Scientist: The target is the BppU family phage baseplate upper protein from Bacillales.
Target sequence: MTFKIKQNDTKIALKAVLENESGAIDLTGATVRFLMSNYSRSENIIDGLGDIKDAVNGEVWYVFSYDETDQAGIFKAEFEATFSDGRIETFPTEDYLTIEIIQDLG
Starting binder sequence: VRFEDYEIYFDRRGGNYVANLYFYDEDDGRRRYYTLSIYYDARRRRRVILFNFDDPRIFERIRRRYPRLLERVLAELRRRAQ
The structures and binding outcomes discussed here all come from a structure prediction model, not from measurement. The first variant is D11Q/G14H/Y39S. In the binder, Asp11 on strand 1 hydrogen-bonds to the target's Thr98, Gly14 in the next loop makes backbone hydrogen bonds to Tyr39 and Tyr96, and Tyr39 on strand 3 lies against Leu97. What happens?

Colleague: It ranks far lower, so the starting design remains the working design. The model gives no dependable placement, so no new contacts can be read. One possible reason is that Ser39 is too small to cover Leu97 as the tyrosine does, but the three substitutions can't be separated.

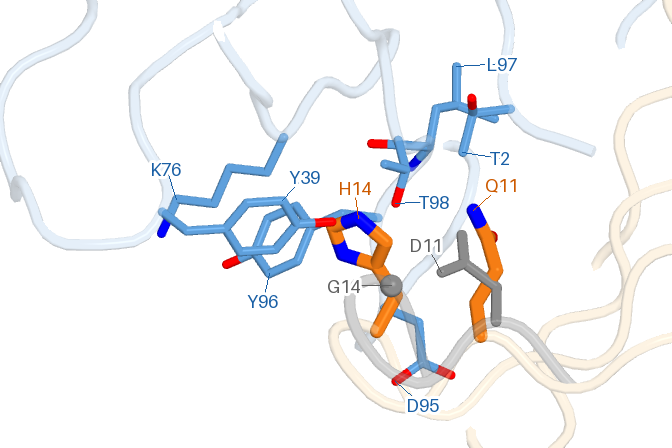
Close-up of D11Q and G14H laid onto the earlier design's pose, old side chains gray, new ones orange and target residues blue, including Tyr39, Tyr96 and Thr98. Throughout, dashed lines are the polar contacts of just the one model drawn; the text counts only contacts that most of the models share.

Scientist: Next is R45G/R46Q/E60R. Arg45 and Arg46 are on strand 4. Arg45 pairs through its backbone with the target's Glu21 and rests on it. Arg46 has a salt bridge with Glu89, hydrogen bonds to Thr93 and the Thr90 backbone, and contact with Phe91. Glu60, on helix 1, has no steady target contact.

Colleague: This variant is predicted to bind better and becomes the working design. Gly45 keeps the backbone pairing. Gln46 hydrogen-bonds to Glu89, Thr93 and the backbones of Thr90 and Thr93, still touching Phe91. Arg60 stays clear of the target. A neutral, polar glutamine probably suits this mixed patch, though the gain belongs to the group.

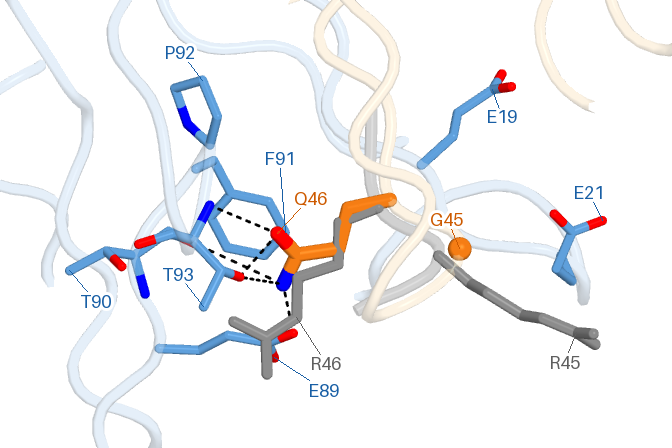
Close-up of R45G and R46Q with target residues Glu21, Glu89, Thr90, Phe91 and Thr93.

Scientist: Now F51R/D54W. Phe51, on strand 4, pairs through its backbone with Lys15 and covers Lys15, Ala16 and Glu59. Asp54, in the loop after it, forms a salt bridge with Lys15 and touches Trp61.

Colleague: Predicted binding is far weaker, and the working design stands. Again the model settles on no reliable pose. Both changes remove something that suits Lys15: arginine brings a like charge near it, and tryptophan cannot replace aspartate's negative charge. That is a likely cause, not a demonstrated one.

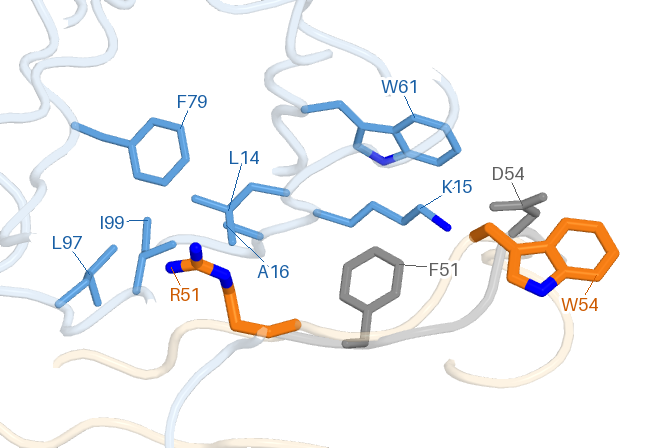
Close-up of F51R and D54W laid onto the earlier design's pose, with target residues Lys15, Ala16 and Trp61.

Scientist: What about Q46K/N52H? Gln46 has the hydrogen bonds you just described, and Asn52, in the loop after strand 4, only grazes Lys15.

Colleague: It ranks level with the working design, which is kept. Lys46 forms a salt bridge with Glu89, keeps hydrogen bonds to Thr93 and the Thr90 backbone, and lies along Phe91. His52 reaches Met1 and Phe3. Charge at 46 seems to offer no clear advantage over glutamine's hydrogen bonds, although His52 may blur the comparison.

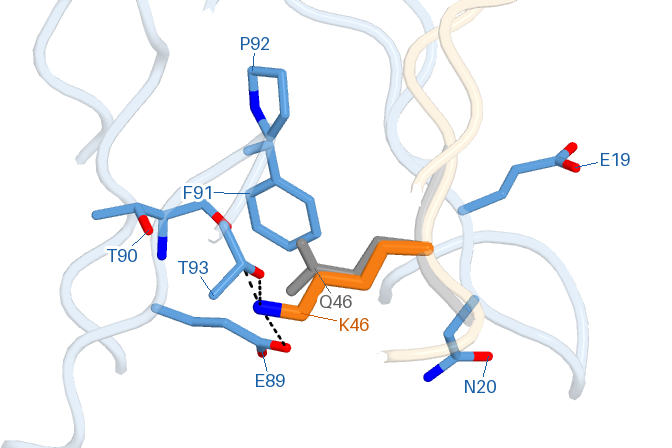
Close-up of Q46K with target residues Glu89, Thr90, Phe91 and Thr93.

Scientist: Then Y9L/L50K. Tyr9, on strand 1, rests on Met1 and hydrogen-bonds to its backbone. Leu50, on strand 4, sits among Phe3, Leu14 and Ala16.

Colleague: A far poorer predicted binder, so it is not carried forward. No trustworthy pose comes with it. Lysine puts a charge where leucine meets a greasy pocket, which probably hurts, while Leu9 cannot make the tyrosine's side-chain hydrogen bond.

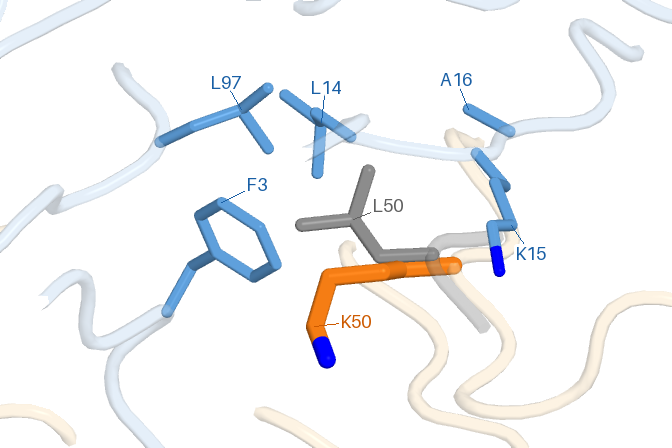
Close-up of L50K with target residues Phe3, Leu14, Ala16 and Leu97.

Scientist: And R44S/N52K? Arg44, in the loop before strand 4, lies on Thr93, and Asn52 still does little more than brush Lys15.

Colleague: This one ranks higher and is the new working design. Lys52 lies along Phe3 and hydrogen-bonds to the Lys4 backbone, while Ser44 only just meets Thr93. The longer side chain at 52 likely reaches target surface that asparagine misses. The effect of R44S isn't isolated.

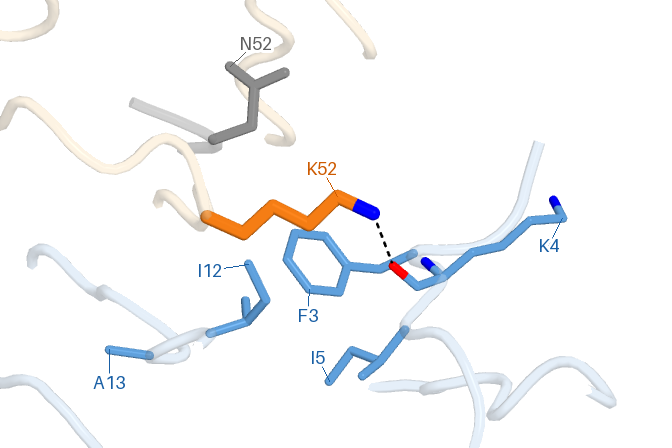
Close-up of N52K with target residues Phe3, Lys4, Ile5 and Ala13.

Scientist: Next, Q46I/L50V. Gln46 keeps its hydrogen bonds to Glu89, Thr93 and the nearby backbone, and Leu50 now touches Leu97 as well as Phe3, Leu14 and Ala16.

Colleague: It is predicted to bind far worse, and the working design is unchanged. Ile46 keeps only the contact with Phe91, and Val50 loses Ala16 and Leu97. Isoleucine cannot replace the lost hydrogen bonds and valine fills less space, so both may contribute.

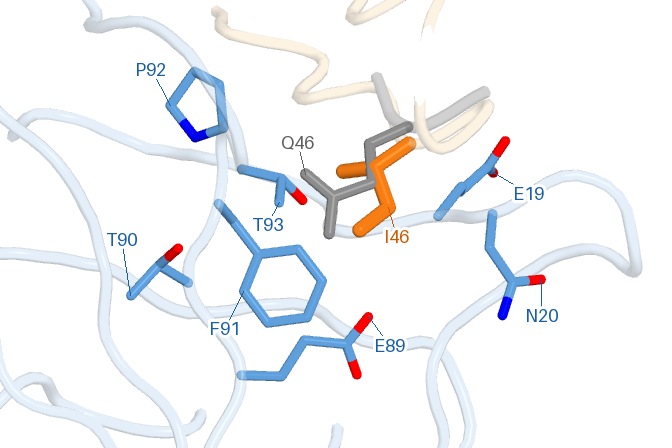
Close-up of Q46I with target residues Glu89, Thr90, Phe91 and Thr93.

Scientist: R13P/G14V/I49L comes next. Arg13, in the loop after strand 1, lies over Tyr39 and Ile74. Gly14 makes its two backbone hydrogen bonds, and Ile49 on strand 4 pairs with the Val17 backbone and touches its side chain.

Colleague: Predicted binding drops by a large margin, so the variant is set aside. Pro13 gains a backbone hydrogen bond to Tyr39 and touches Thr98, but Val14 loses both of glycine's and only meets Asp95. Leu49 keeps the backbone pairing and shifts to Glu19. Those lost loop hydrogen bonds are the likeliest cost.

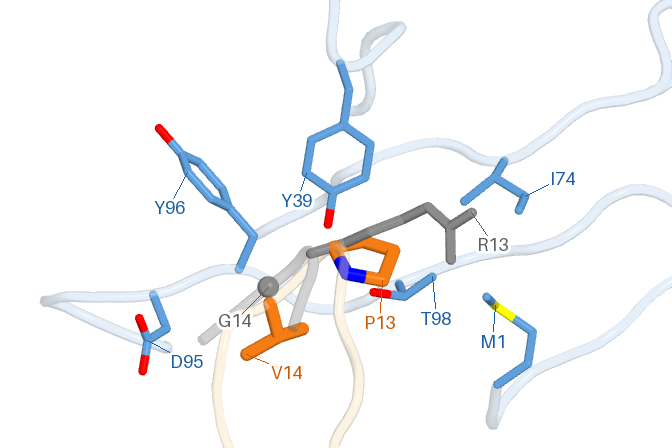
Close-up of R13P and G14V with target residues Tyr39, Ile74, Asp95, Tyr96 and Thr98.

Scientist: How does E7Q/R13K/P56Y fare? Glu7 on strand 1 just meets Met1, Arg13 covers Tyr39 and Ile74, and Pro56 on helix 1 has no steady contact.

Colleague: It ranks lower, and the working design stays. Lys13 covers the same two residues, Gln7 lets go of Met1, and Tyr56 only skims Glu59. These contacts don't explain the drop.

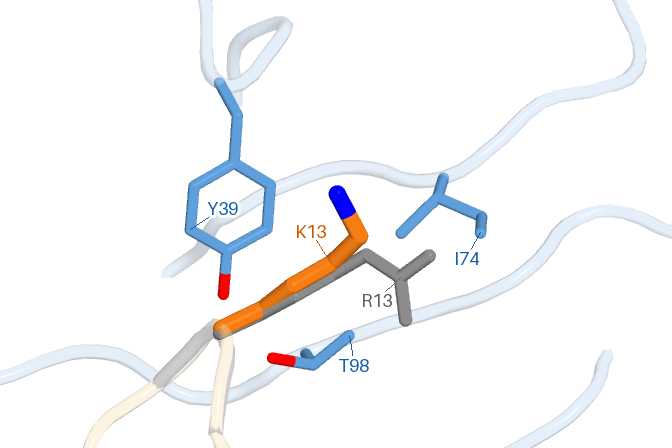
Close-up of R13K with target residues Tyr39, Ile74 and Thr98.

Scientist: And R13M/K52F/R78N? Arg13 and Lys52 are as before, and Arg78, on helix 2, has a salt bridge with Glu21.

Colleague: There is no real change in rank, so the working design is retained. Phe52 spreads over Phe3, Ile5, Ile12, Ala13 and Leu14. Met13 keeps Tyr39 but loses Ile74, and Asn78 loses the salt bridge. The added hydrophobic contact may be offset by those losses.

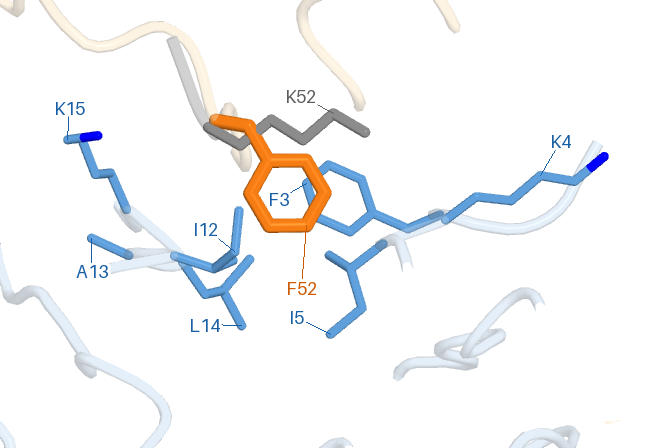
Close-up of K52F with target residues Phe3, Ile5, Ile12, Ala13 and Leu14.

Scientist: Now D41E/R78P. Asp41, on strand 3, sits close to the like-charged Asp95, and Arg78 pairs with Glu21.

Colleague: This is a far poorer predicted binder, and it goes no further. The pose is too uncertain to read. Proline tends to disrupt helices, which may matter more than the lost salt bridge, since R78N loses that too in a variant that holds level. D41E could also be at fault.

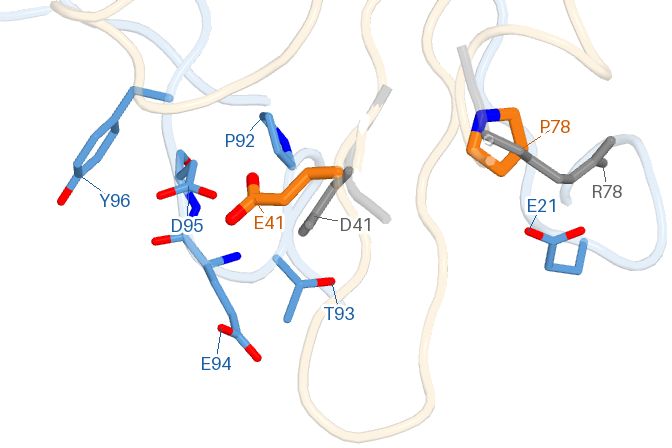
Close-up of D41E and R78P laid onto the earlier design's pose, with target residues Glu21, Thr93, Glu94 and Asp95.

Scientist: What does N16L/F51Y/P56S do? Asn16, on strand 2, hydrogen-bonds to the Tyr96 backbone. Phe51 pairs with the Lys15 backbone and covers its side chain, and Pro56 is still free of the target.

Colleague: Predicted binding is stronger, and this becomes the working design. Leu16 gives up the hydrogen bond but rests on Pro92 and Asp95. Tyr51 keeps phenylalanine's contacts and adds a hydrogen bond to Glu59, while Ser56 lightly meets Lys15, Glu59 and Trp61. The tyrosine's added polar group is a plausible help, but the three changes arrive together.

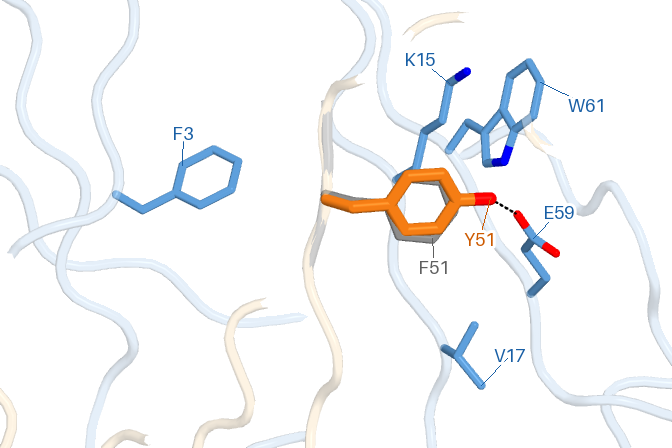
Close-up of F51Y with target residues Lys15, Glu59 and Trp61.

Scientist: Next is R43Y/R47L/F53L. Arg43, in the loop before strand 4, has a salt bridge with Glu94. Arg47, on the strand, has one with Glu19, plus a hydrogen bond to the Asn20 backbone. Phe53, in the following loop, makes a backbone hydrogen bond to Lys15.

Colleague: It ranks far below the working design, which stands. Tyr43 still touches Glu94 and Leu47 still touches Glu19, but both salt bridges are gone. Leu53 keeps its backbone hydrogen bond. Losing two positive charges beside acidic residues probably weakens the fit.

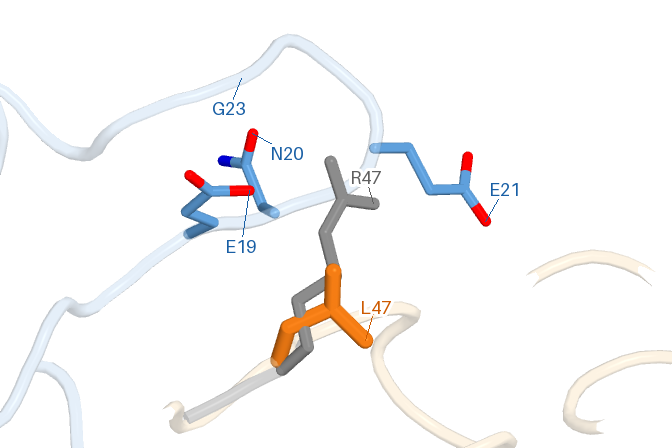
Close-up of R47L with target residues Glu19, Asn20 and Glu21.

Scientist: Does N20V/Y40H/R47N show the same? Asn20, on strand 2, hydrogen-bonds to the Met1 backbone, Tyr40 on strand 3 skims Glu21, and Arg47 has its salt bridge with Glu19.

Colleague: No, it is predicted to bind about as well as the working design, which is kept. Asn47 retains only the backbone pairing with Glu19, Val20 just meets Met1, and His40 loses touch. So losing the Arg47 salt bridge need not be costly; a polar residue there may be easier to accept than leucine.

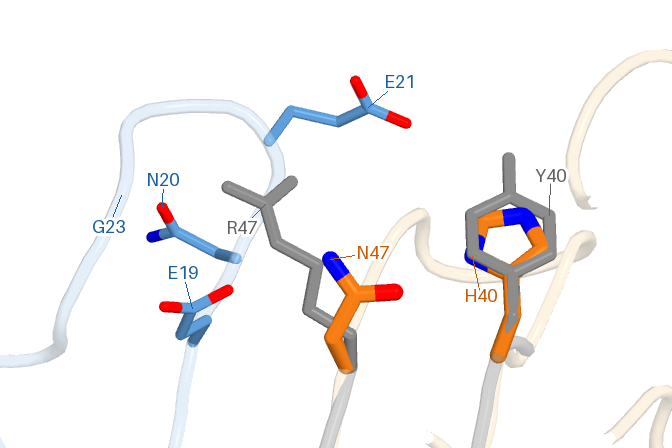
Close-up of Y40H and R47N with target residues Glu19, Asn20 and Glu21.

Scientist: Then Y9F/R13K/L50F. Tyr9 has its contact and hydrogen bond at Met1, Arg13 covers Tyr39 and Ile74, and Leu50 fills the space by Phe3, Leu14 and Ala16.

Colleague: It is predicted to bind worse, so the working design holds. Phe50 gains Phe79 and Leu97, and Lys13 keeps its contacts. Phe9 touches Met1 and Thr2 but lacks the hydroxyl for the old hydrogen bond, which may account for part of the loss.

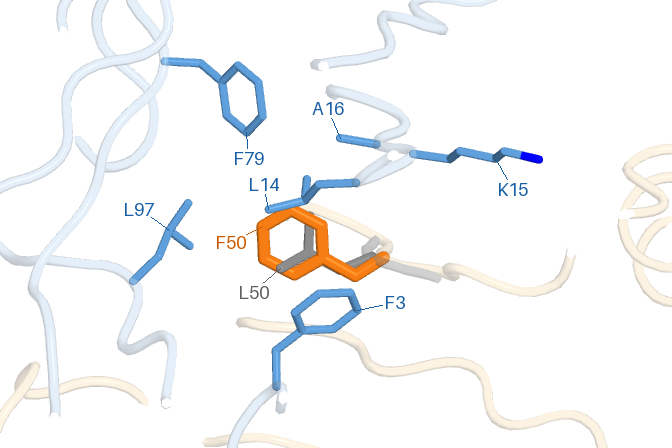
Close-up of L50F with target residues Phe3, Leu14, Ala16, Phe79 and Leu97.

Scientist: And S44L/R47Q/I49L? Ser44 just meets Thr93, Arg47 has its salt bridge with Glu19, and Ile49 pairs with the Val17 backbone.

Colleague: Its predicted binding is far weaker, and the working design is unchanged. Leu44 rests on Thr93, Gln47 hydrogen-bonds to Glu19 in place of the salt bridge, and Leu49 keeps its pairing. The contacts don't account for so large a fall.

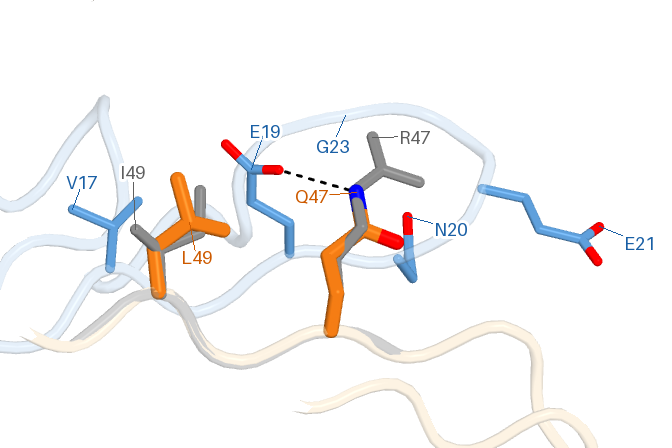
Close-up of R47Q and I49L with target residues Val17, Glu19 and Asn20.

Scientist: Which design comes out on top?

Colleague: The N16L/F51Y/P56S variant, which also carries R44S/N52K and R45G/R46Q/E60R. It ranks far higher than the starting design.
Final binder sequence: VRFEDYEIYFDRRGGLYVANLYFYDEDDGRRRYYTLSIYYDARSGQRVILYKFDDSRIFRRIRRRYPRLLERVLAELRRRAQ

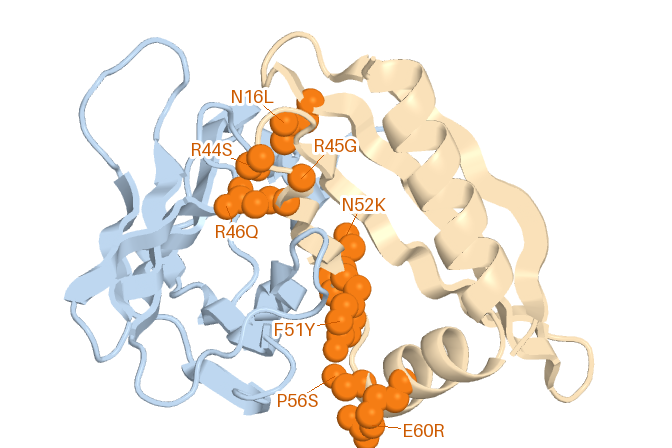
The whole final complex, target pale blue and binder pale orange, with side chains that differ from the start shown as orange spheres.

Scientist: So what does this target want from a binder?

Colleague: The predictions favor a strand 4 that pairs with the target's edge from Lys15 to Glu19 and carries a different kind of side chain at each position. Position 50 wants a leucine-sized hydrophobic group by Phe3, Leu14 and Ala16: variants with lysine, valine or phenylalanine there all rank lower, though never as single changes. Position 46 wants a polar chain for Glu89 and Thr93; glutamine and lysine rank level, while isoleucine appears in a far weaker variant. Position 51 favors an aromatic, with tyrosine also reaching Glu59. Position 52 benefits from reach towards Phe3, by lysine or phenylalanine.

Around that strand, keep Tyr9 at Met1, Gly14 for its backbone hydrogen bonds, and Arg43 opposite Glu94. Position 47 is less clear: arginine and asparagine hold up, while leucine and glutamine appear only in far weaker groups. Avoid charge in the pocket at 50, purely greasy chains facing Glu89, bulk at Gly14 and proline in helix 2. Most of these lessons rest on grouped substitutions, so each is a lead for single-change comparisons, not a settled rule.